The target is an XRE family transcriptional regulator from Pseudomonadota.

Target sequence: MSQSHLYNELFFTNVLRILGERGMTREQLSELSGVSASLISDLSRGKGNPSLRTMGAIAEALDTALPVLLEATDLGRETLDRLAGDKALTSLPDNYERVTLILTAFEAFVAKKQDEVNRKKLLEISAKKKSSKP

Starting antibody Fv, with heavy (HC) and light (LC) chains each numbered sequentially: VH: QVQLVQSGAEVKKPGASVKVSCKAFGYTFKDFFIHWVRQAPGQGLEWVGWIFPRKGKANYAQKFQGRVTMTRDTSISTAYMELSRLRSDDTAVYYCARNGPYESGLGIWGQGTMVTVSS VL: DIQMTQSPSSVSASVGDRVTIACRASESISNSLNWYQQRPGKAPQLLIYAASNLGSGVPSRFSGSGSGTDFTLTINSLQPEDFATYYCQQYKSSPWTFGGGTKLEIK

Backbone model:
Amino acid sequence: MSQSHLYNELFFTNVLRILGERGMTREQLSELSGVSASLISDLSRGKGNPSLRTMGAIAEALDTALPVLLEATDLGRETLDRLAGDKALTSLPDNYERVTLILTAFEAFVAKKQDEVNRKKLLEISAKKKSSKP
Amino acid sequence: QVQLVQSGAEVKKPGASVKVSCKAFGYTFKDFFIHWVRQAPGQGLEWVGWIFPRKGKANYAQKFQGRVTMTRDTSISTAYMELSRLRSDDTAVYYCARNGPYESGLGIWGQGTMVTVSS
Amino acid sequence: DIQMTQSPSSVSASVGDRVTIACRASESISNSLNWYQQRPGKAPQLLIYAASNLGSGVPSRFSGSGSGTDFTLTINSLQPEDFATYYCQQYKSSPWTFGGGTKLEIK
């Protein structure tokens, strides 16, 4: 049980959600992505082990950034933990986001100081989760 | 409201070309395939092909390969089907259609465009 | 190309009747089958997708079943608005193909 299993499931779940939202068939995705119909069929059944290059081709066909297809958007926490076989690793707790900004040198200095404070808070949150487990 | 509105009826002579338009309203045009389906008078439905507006990629039934071109203009949310070297048996109502969300079938249809090919 | 054969080509029935329309594919299409209704002078309307799922806004008196090569559309307790032509359609492979249609007429 590992993070690799979790991300395979996240990828498949997000691809299937987008196919559903758009009513896109597996044949249509195969035509757009150049990925074989058999691999796409395996994904729709929760099977397959797509390479990074294959996942990229699918992401491009869907006009979706590959990191978005690896996000936990529609699965509840209990489901994520079950798929990971333990507590799923997530990048940030609630109320935190990563952003990319173009700033002046002074603005960047100020932002980095606040970032340091936030990183210390995240470490405290991580330590608290380990110690407060019932 | 999600809808597809097609251009008006056309009368053409054999050998000419026709270009039918299909303007989309009420949804993100780039995200859904547009299918073209025709129906000769008193006959059944026949699939012509699809276009995916985001990429501009089209897929045609082999019967129409070489005579049909599907395009789109995403800036005005409009798909086009052009059929060349028209014959009398191309006389039909031409529909554009798209699937509904979470539906593999064509849930949204244009009103149809009658194309009449006569000498 | 996958040929879709519908039967019967027409059927006469009364309001309140139960009607079953069959569709056969020339090769297995799994559940990749849609059903459409077309009233005279109107565009087709989706009834059933993926063999058995009701389209948006479709009354529950319509149902679809089948898998592989043999499929049915069932209409329970016919209503006056159900007198129309019905088409099956496969989307397993290009080209997408329709059945020849079944005209449902009032008796």

All structures and binding outcomes here are computed predictions, not measurements.

Problem: What does HC K55N + HC E103R + LC S94Y do? HC K55 hydrogen-bonds to target E60's backbone, HC E103 grazes target G20 and G23, and LC S94's backbone bonds to target E27.

Solution: It is predicted to impair binding, so the starting design remains the reference. No reliable pose emerges to explain why.

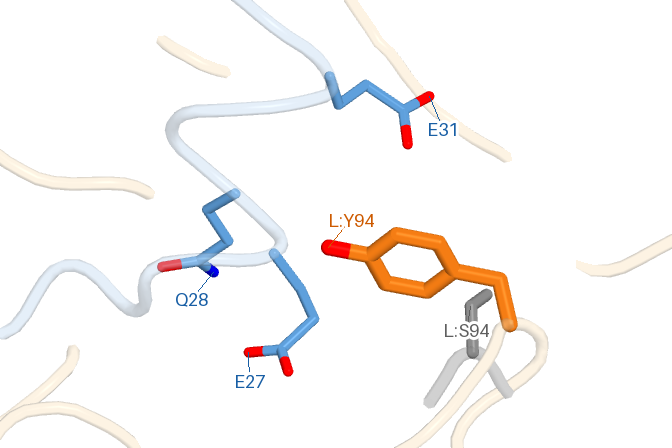
LC S94Y near target E27, Q28 and E31, with the old side chain gray, the new orange and target residues blue. Only one of the repeated predictions is pictured each time, with dashes for its possible hydrogen bonds; the text goes by what most predictions agree on, which may be fewer bonds.

Problem: How does HC F33Q + HC E103N + LC S94N fare? HC F33 rests against target M24, Q28 and L32.

Solution: The calculation strongly disfavors it. The pose is uncertain, but glutamine may cover that largely hydrophobic patch poorly.

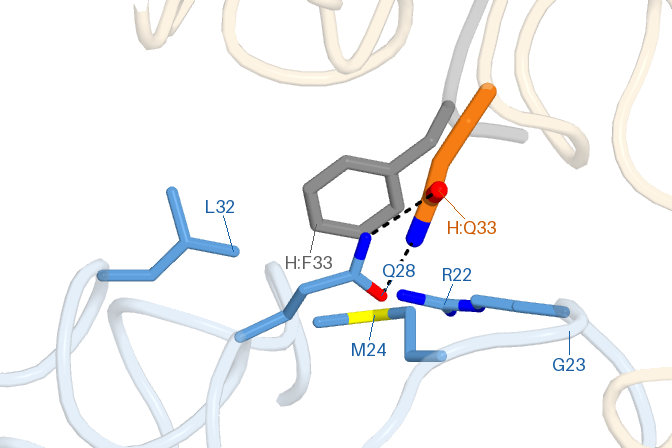
HC F33Q with target R22, G23, M24, Q28 and L32.

Problem: What about HC F32M + HC K55T + LC K92L? HC F32 lies against target R22, HC K55 meets target E60 and A61, and LC K92 brushes target E27.

Solution: Predicted affinity is essentially unchanged, and the reference stays. Methionine keeps the R22 contact while threonine loses the E60 bond, suggesting that neither the ring nor that bond is essential.

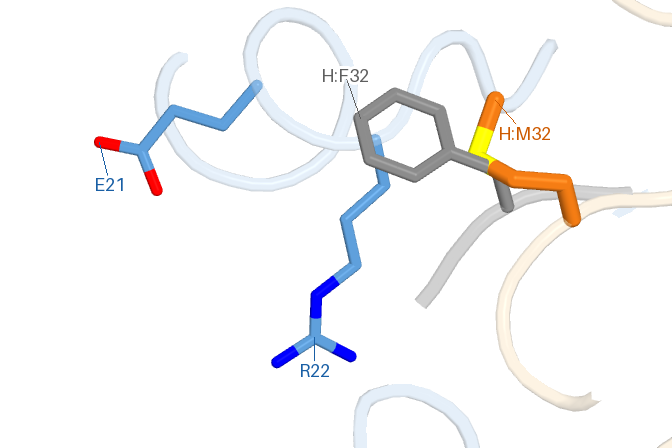
HC F32M beside target E21 and R22.

Problem: What follows from HC F32K + HC R54Y + HC N59R? HC F32 touches target R22, HC R54 salt-bridges target D63, and HC N59 skims target E31.

Solution: This candidate is expected to reduce affinity. No dependable pose results, though losing the bridge and placing lysine near R22 are plausible costs.

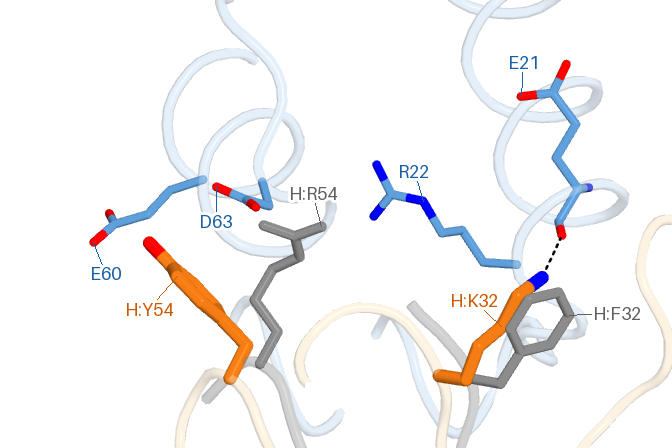
HC F32K + HC R54Y with target E21, R22, E60 and D63.

Problem: How does HC F52Y + HC G100D + LC S32R compare? HC F52 contacts target L32, HC G100 grazes target G23, and LC S32 has no steady partner.

Solution: It is predicted to improve binding and becomes the reference. HC Y52 lies against target M24 and L32 and hydrogen-bonds to R22, while the other new residues make only glancing contacts. Tyrosine plausibly suits a hydrophobic patch with a polar rim, though the three edits share the credit.

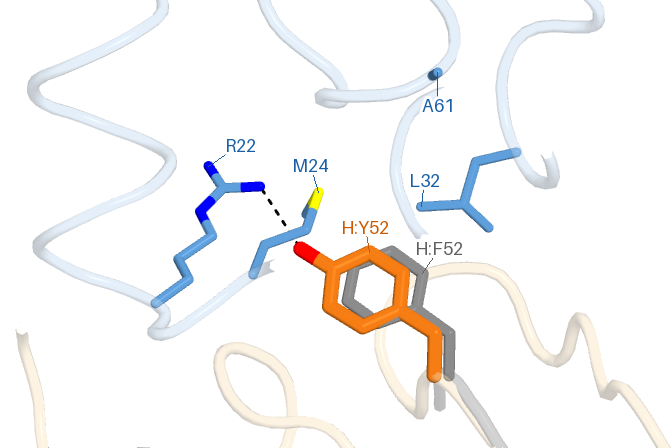
HC F52Y among target R22, M24, L32 and A61.

Problem: What happens with HC W50L + HC Y52N + LC W96E? HC W50 covers target Q28 and E31, HC Y52 holds its new contacts, and LC W96 skims target T25, E27 and Q28.

Solution: Expected affinity falls sharply, with no trustworthy pose. Removing three aromatic side chains probably strips away too much packing surface.

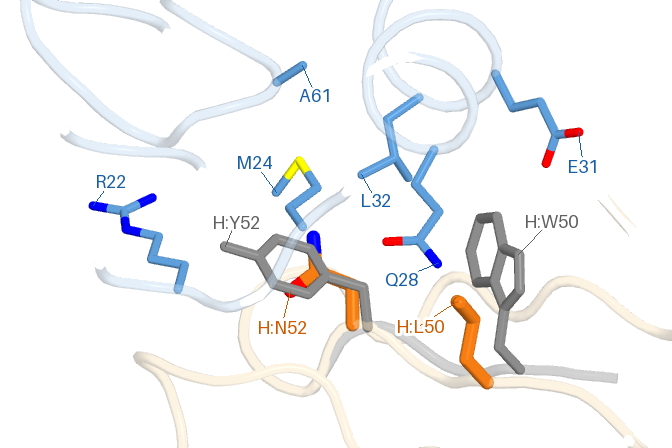
HC W50L + HC Y52N with target R22, M24, Q28, E31, L32 and A61.

Problem: And HC F32D + HC F33Y + HC R54E? HC F32 and HC R54 both touch target R22, HC R54 pairs with target D63, and HC F33 covers the hydrophobic patch.

Solution: The candidate is heavily disfavored by the calculation. Its placement is unresolved, but glutamate could turn attraction to D63 into repulsion.

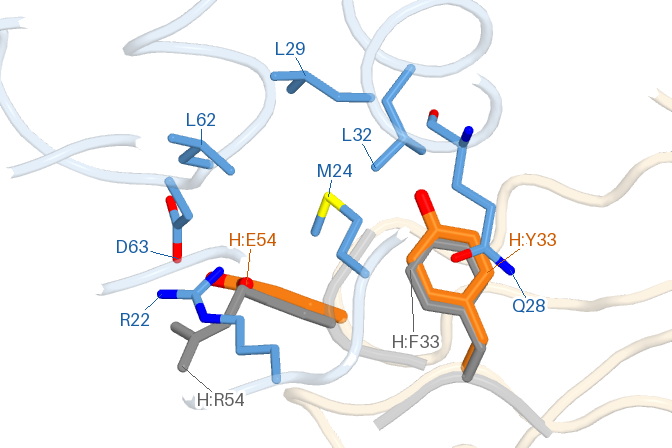
HC F33Y + HC R54E, overlaid on the reference pose, with target R22, M24, Q28, L32 and D63.

Problem: What comes of HC H35L + HC N99D + HC Y102R? The old residues hydrogen-bond to target Q28, the G23 backbone and the G20 backbone, respectively.

Solution: These edits are predicted to impair binding severely. Disrupted hydrogen bonding may contribute, although there is no firm pose to check.

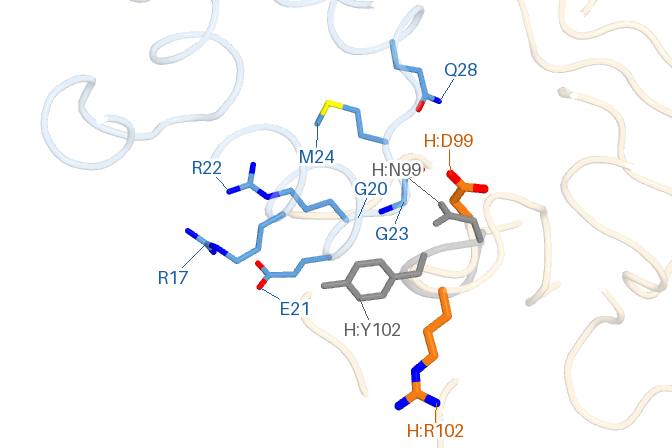
HC N99D + HC Y102R, overlaid on the reference pose, with target G20, E21, R22, G23 and Q28.

Problem: Where does HC K55H + HC L106P + LC S94K lead? HC K55 now salt-bridges target D63 besides meeting E60 and A61, HC L106 makes no lasting contact, and LC S94 brushes target E27.

Solution: The candidate is expected to enhance affinity, and all three edits join the reference. HC H55 bonds to target A61's backbone, LC K94 salt-bridges target E31, and HC P106 stays off the target. The new charge pair may help, as may proline stiffening its loop.

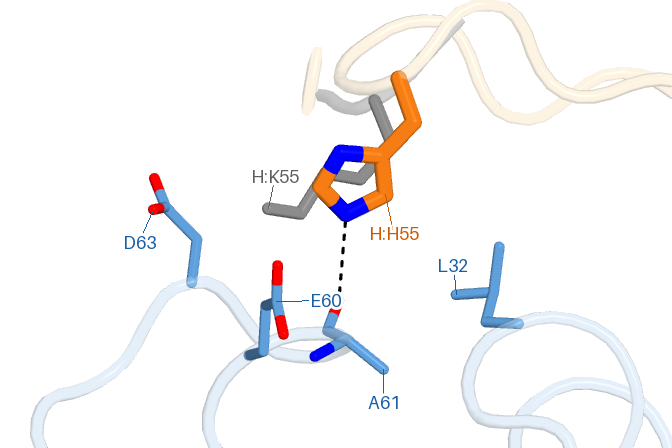
HC K55H near target L32, E60, A61 and D63.

Problem: What does HC F33Q + HC R54S + HC Y102N do? HC F33 covers the hydrophobic patch, HC R54 pairs with target D63, and HC Y102 lies along target G20 and E21.

Solution: A large loss of affinity is predicted, without a settled pose. Smaller polar residues probably weaken several anchors at once.

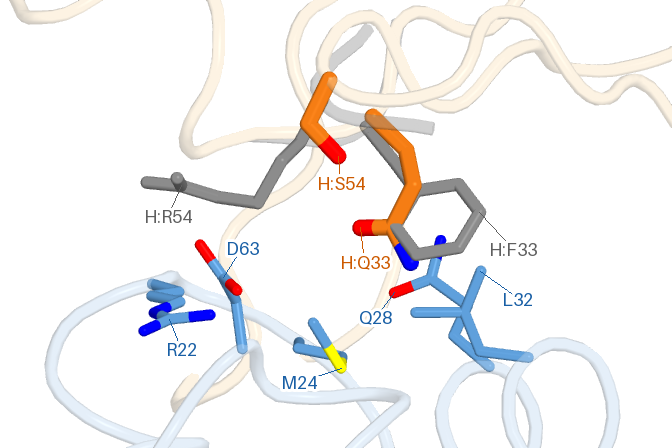
HC F33Q + HC R54S, overlaid on the reference pose, with target R22, M24, Q28, L32 and D63.

Problem: How about HC D100I + HC P101A + LC K94S? HC D100 grazes target G23, HC P101 presses against target E21, and LC K94 pairs with target E31.

Solution: The calculation strongly disfavors this combination. Isoleucine still only grazes G23, alanine loosens the E21 contact, and serine trades the salt bridge for a backbone bond to target E27. The lost packing and charge pair are likely costs.

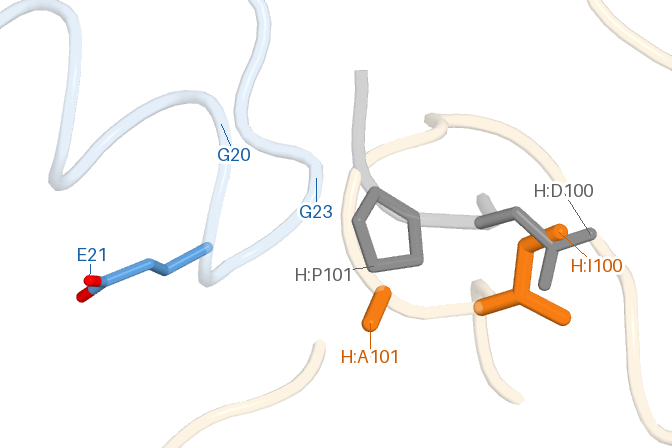
HC D100I + HC P101A beside target G20, E21 and G23.

Problem: What is the effect of HC F33S + HC P101Y + LC W96N? HC F33 spans target M24, Q28 and L32, HC P101 meets target E21, and LC W96 skims target Q28.

Solution: It is expected to reduce affinity greatly. Serine bonds to Q28 but leaves M24 and L32, tyrosine touches only lightly, and asparagine finds no partner. New polar contacts apparently cannot replace the lost packing.

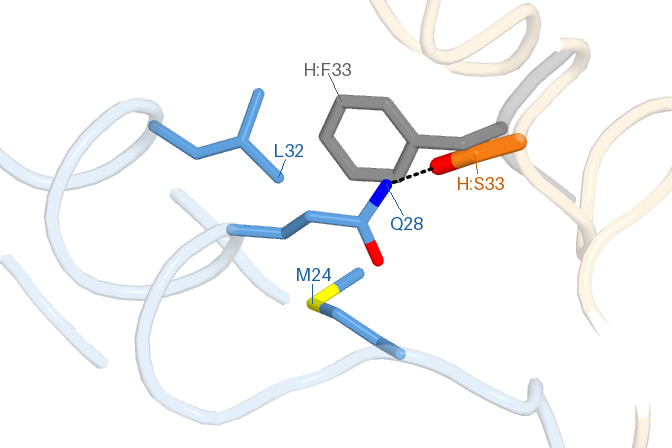
HC F33S facing target M24, Q28 and L32.

Problem: How does HC F33Y + LC R32E + LC K94G fare? HC F33 covers the patch, while LC R32 now salt-bridges target E27, near R26, and LC K94 pairs with target E31.

Solution: Predicted binding is much weaker. Tyrosine keeps the packing and bonds to target Q28's backbone, and glutamate pairs with R26, but both original bridges vanish. This suggests that the acidic E27 and E31 prefer positive partners.

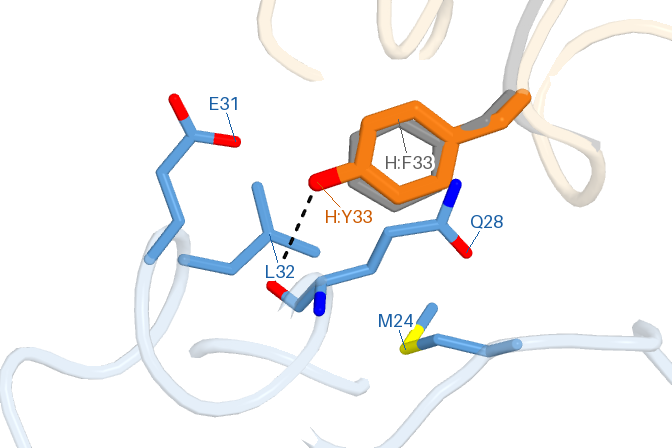
HC F33Y with target M24, Q28, E31 and L32.

Problem: What happens with HC H55L + HC Y102P + LC Y91D? HC H55 bonds to target A61, HC Y102 shares a backbone hydrogen bond with target G20, and LC Y91 rests on target T25.

Solution: The edits are predicted to impair binding greatly. Leucine still touches A61, but both bonds and the T25 contact disappear, as does HC N99's hold on target G23. Proline lacks a backbone NH, which may explain the lost G20 bond.

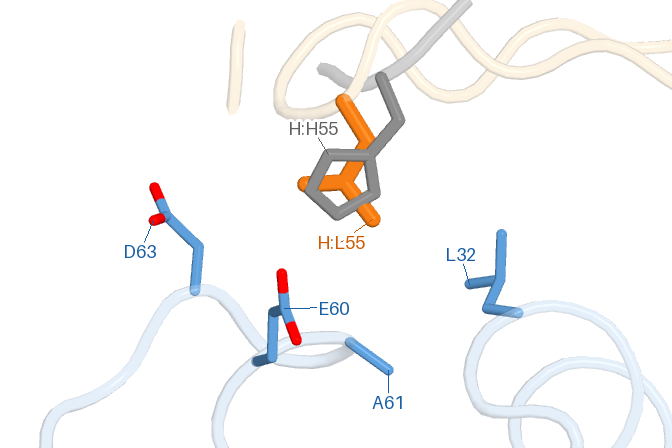
HC H55L near target L32, E60, A61 and D63.

Problem: What about HC Y52F + HC D100E + LC R32N? HC Y52 bonds to target R22, HC D100 brushes target G23, and LC R32 pairs with target E27.

Solution: This candidate is strongly disfavored by the calculation. Phenylalanine keeps the packing without the R22 bond, glutamate still brushes G23, and asparagine loses E27. Either lost polar contact could matter.

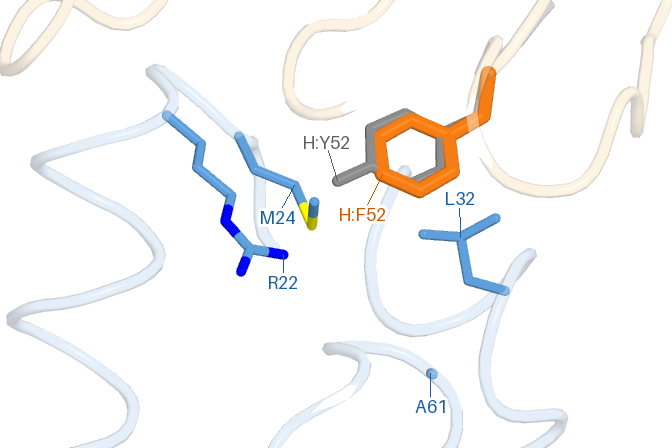
HC Y52F among target R22, M24, L32 and A61.

Problem: How does HC Y102P + LC R32S + LC Y91D compare? HC Y102 engages target G20 and E21, LC R32 target E27, and LC Y91 target T25.

Solution: Expected affinity drops steeply. No clear pose emerges, though the two edits shared with the previous candidate are reasonable suspects.

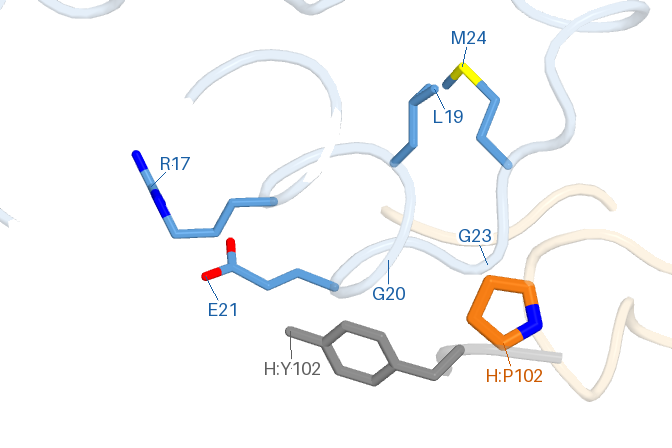
HC Y102P with target R17, L19, G20, E21, G23 and M24.

The best design carries HC F52Y + HC K55H + HC G100D + HC L106P + LC S32R + LC S94K. It is predicted to bind far better than the start, with moderate confidence in its interface.

Final sequence: VH: QVQLVQSGAEVKKPGASVKVSCKAFGYTFKDFFIHWVRQAPGQGLEWVGWIYPRHGKANYAQKFQGRVTMTRDTSISTAYMELSRLRSDDTAVYYCARNDPYESGPGIWGQGTMVTVSS VL: DIQMTQSPSSVSASVGDRVTIACRASESISNRLNWYQQRPGKAPQLLIYAASNLGSGVPSRFSGSGSGTDFTLTINSLQPEDFATYYCQQYKSKPWTFGGGTKLEIK

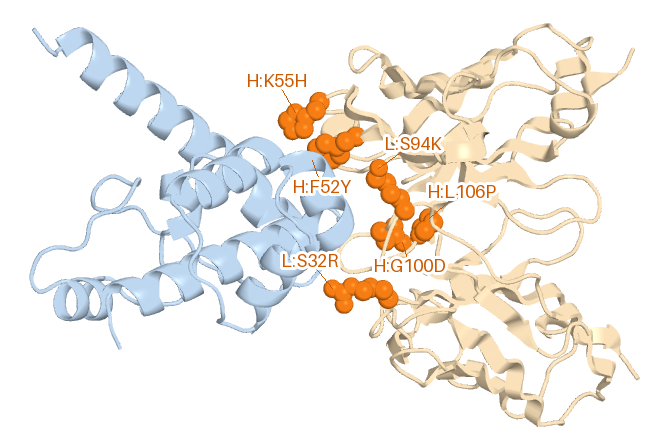
The final complex, with the target pale blue, the binder pale orange and changed side chains as orange spheres.

The predictions favor aromatic cover over target M24, Q28 and L32, supplied by HC F33, HC W50 and HC Y52, whose hydroxyl can also reach target R22. Around this core, they favor positive side chains facing acids: HC R54 at target D63, LC R32 at target E27 and LC K94 at target E31. HC N99, HC P101, HC Y102 and LC Y91 follow the target from G20 to T25 with close packing and hydrogen bonds to its backbone. HC positions 32 and 55 appear more tolerant.

Because the edits come in groups, each preference is an inference. Taken together, the predictions argue against shrinking the core aromatics, removing or reversing those three positive charges, and combining proline at HC 102 with aspartate at LC 91.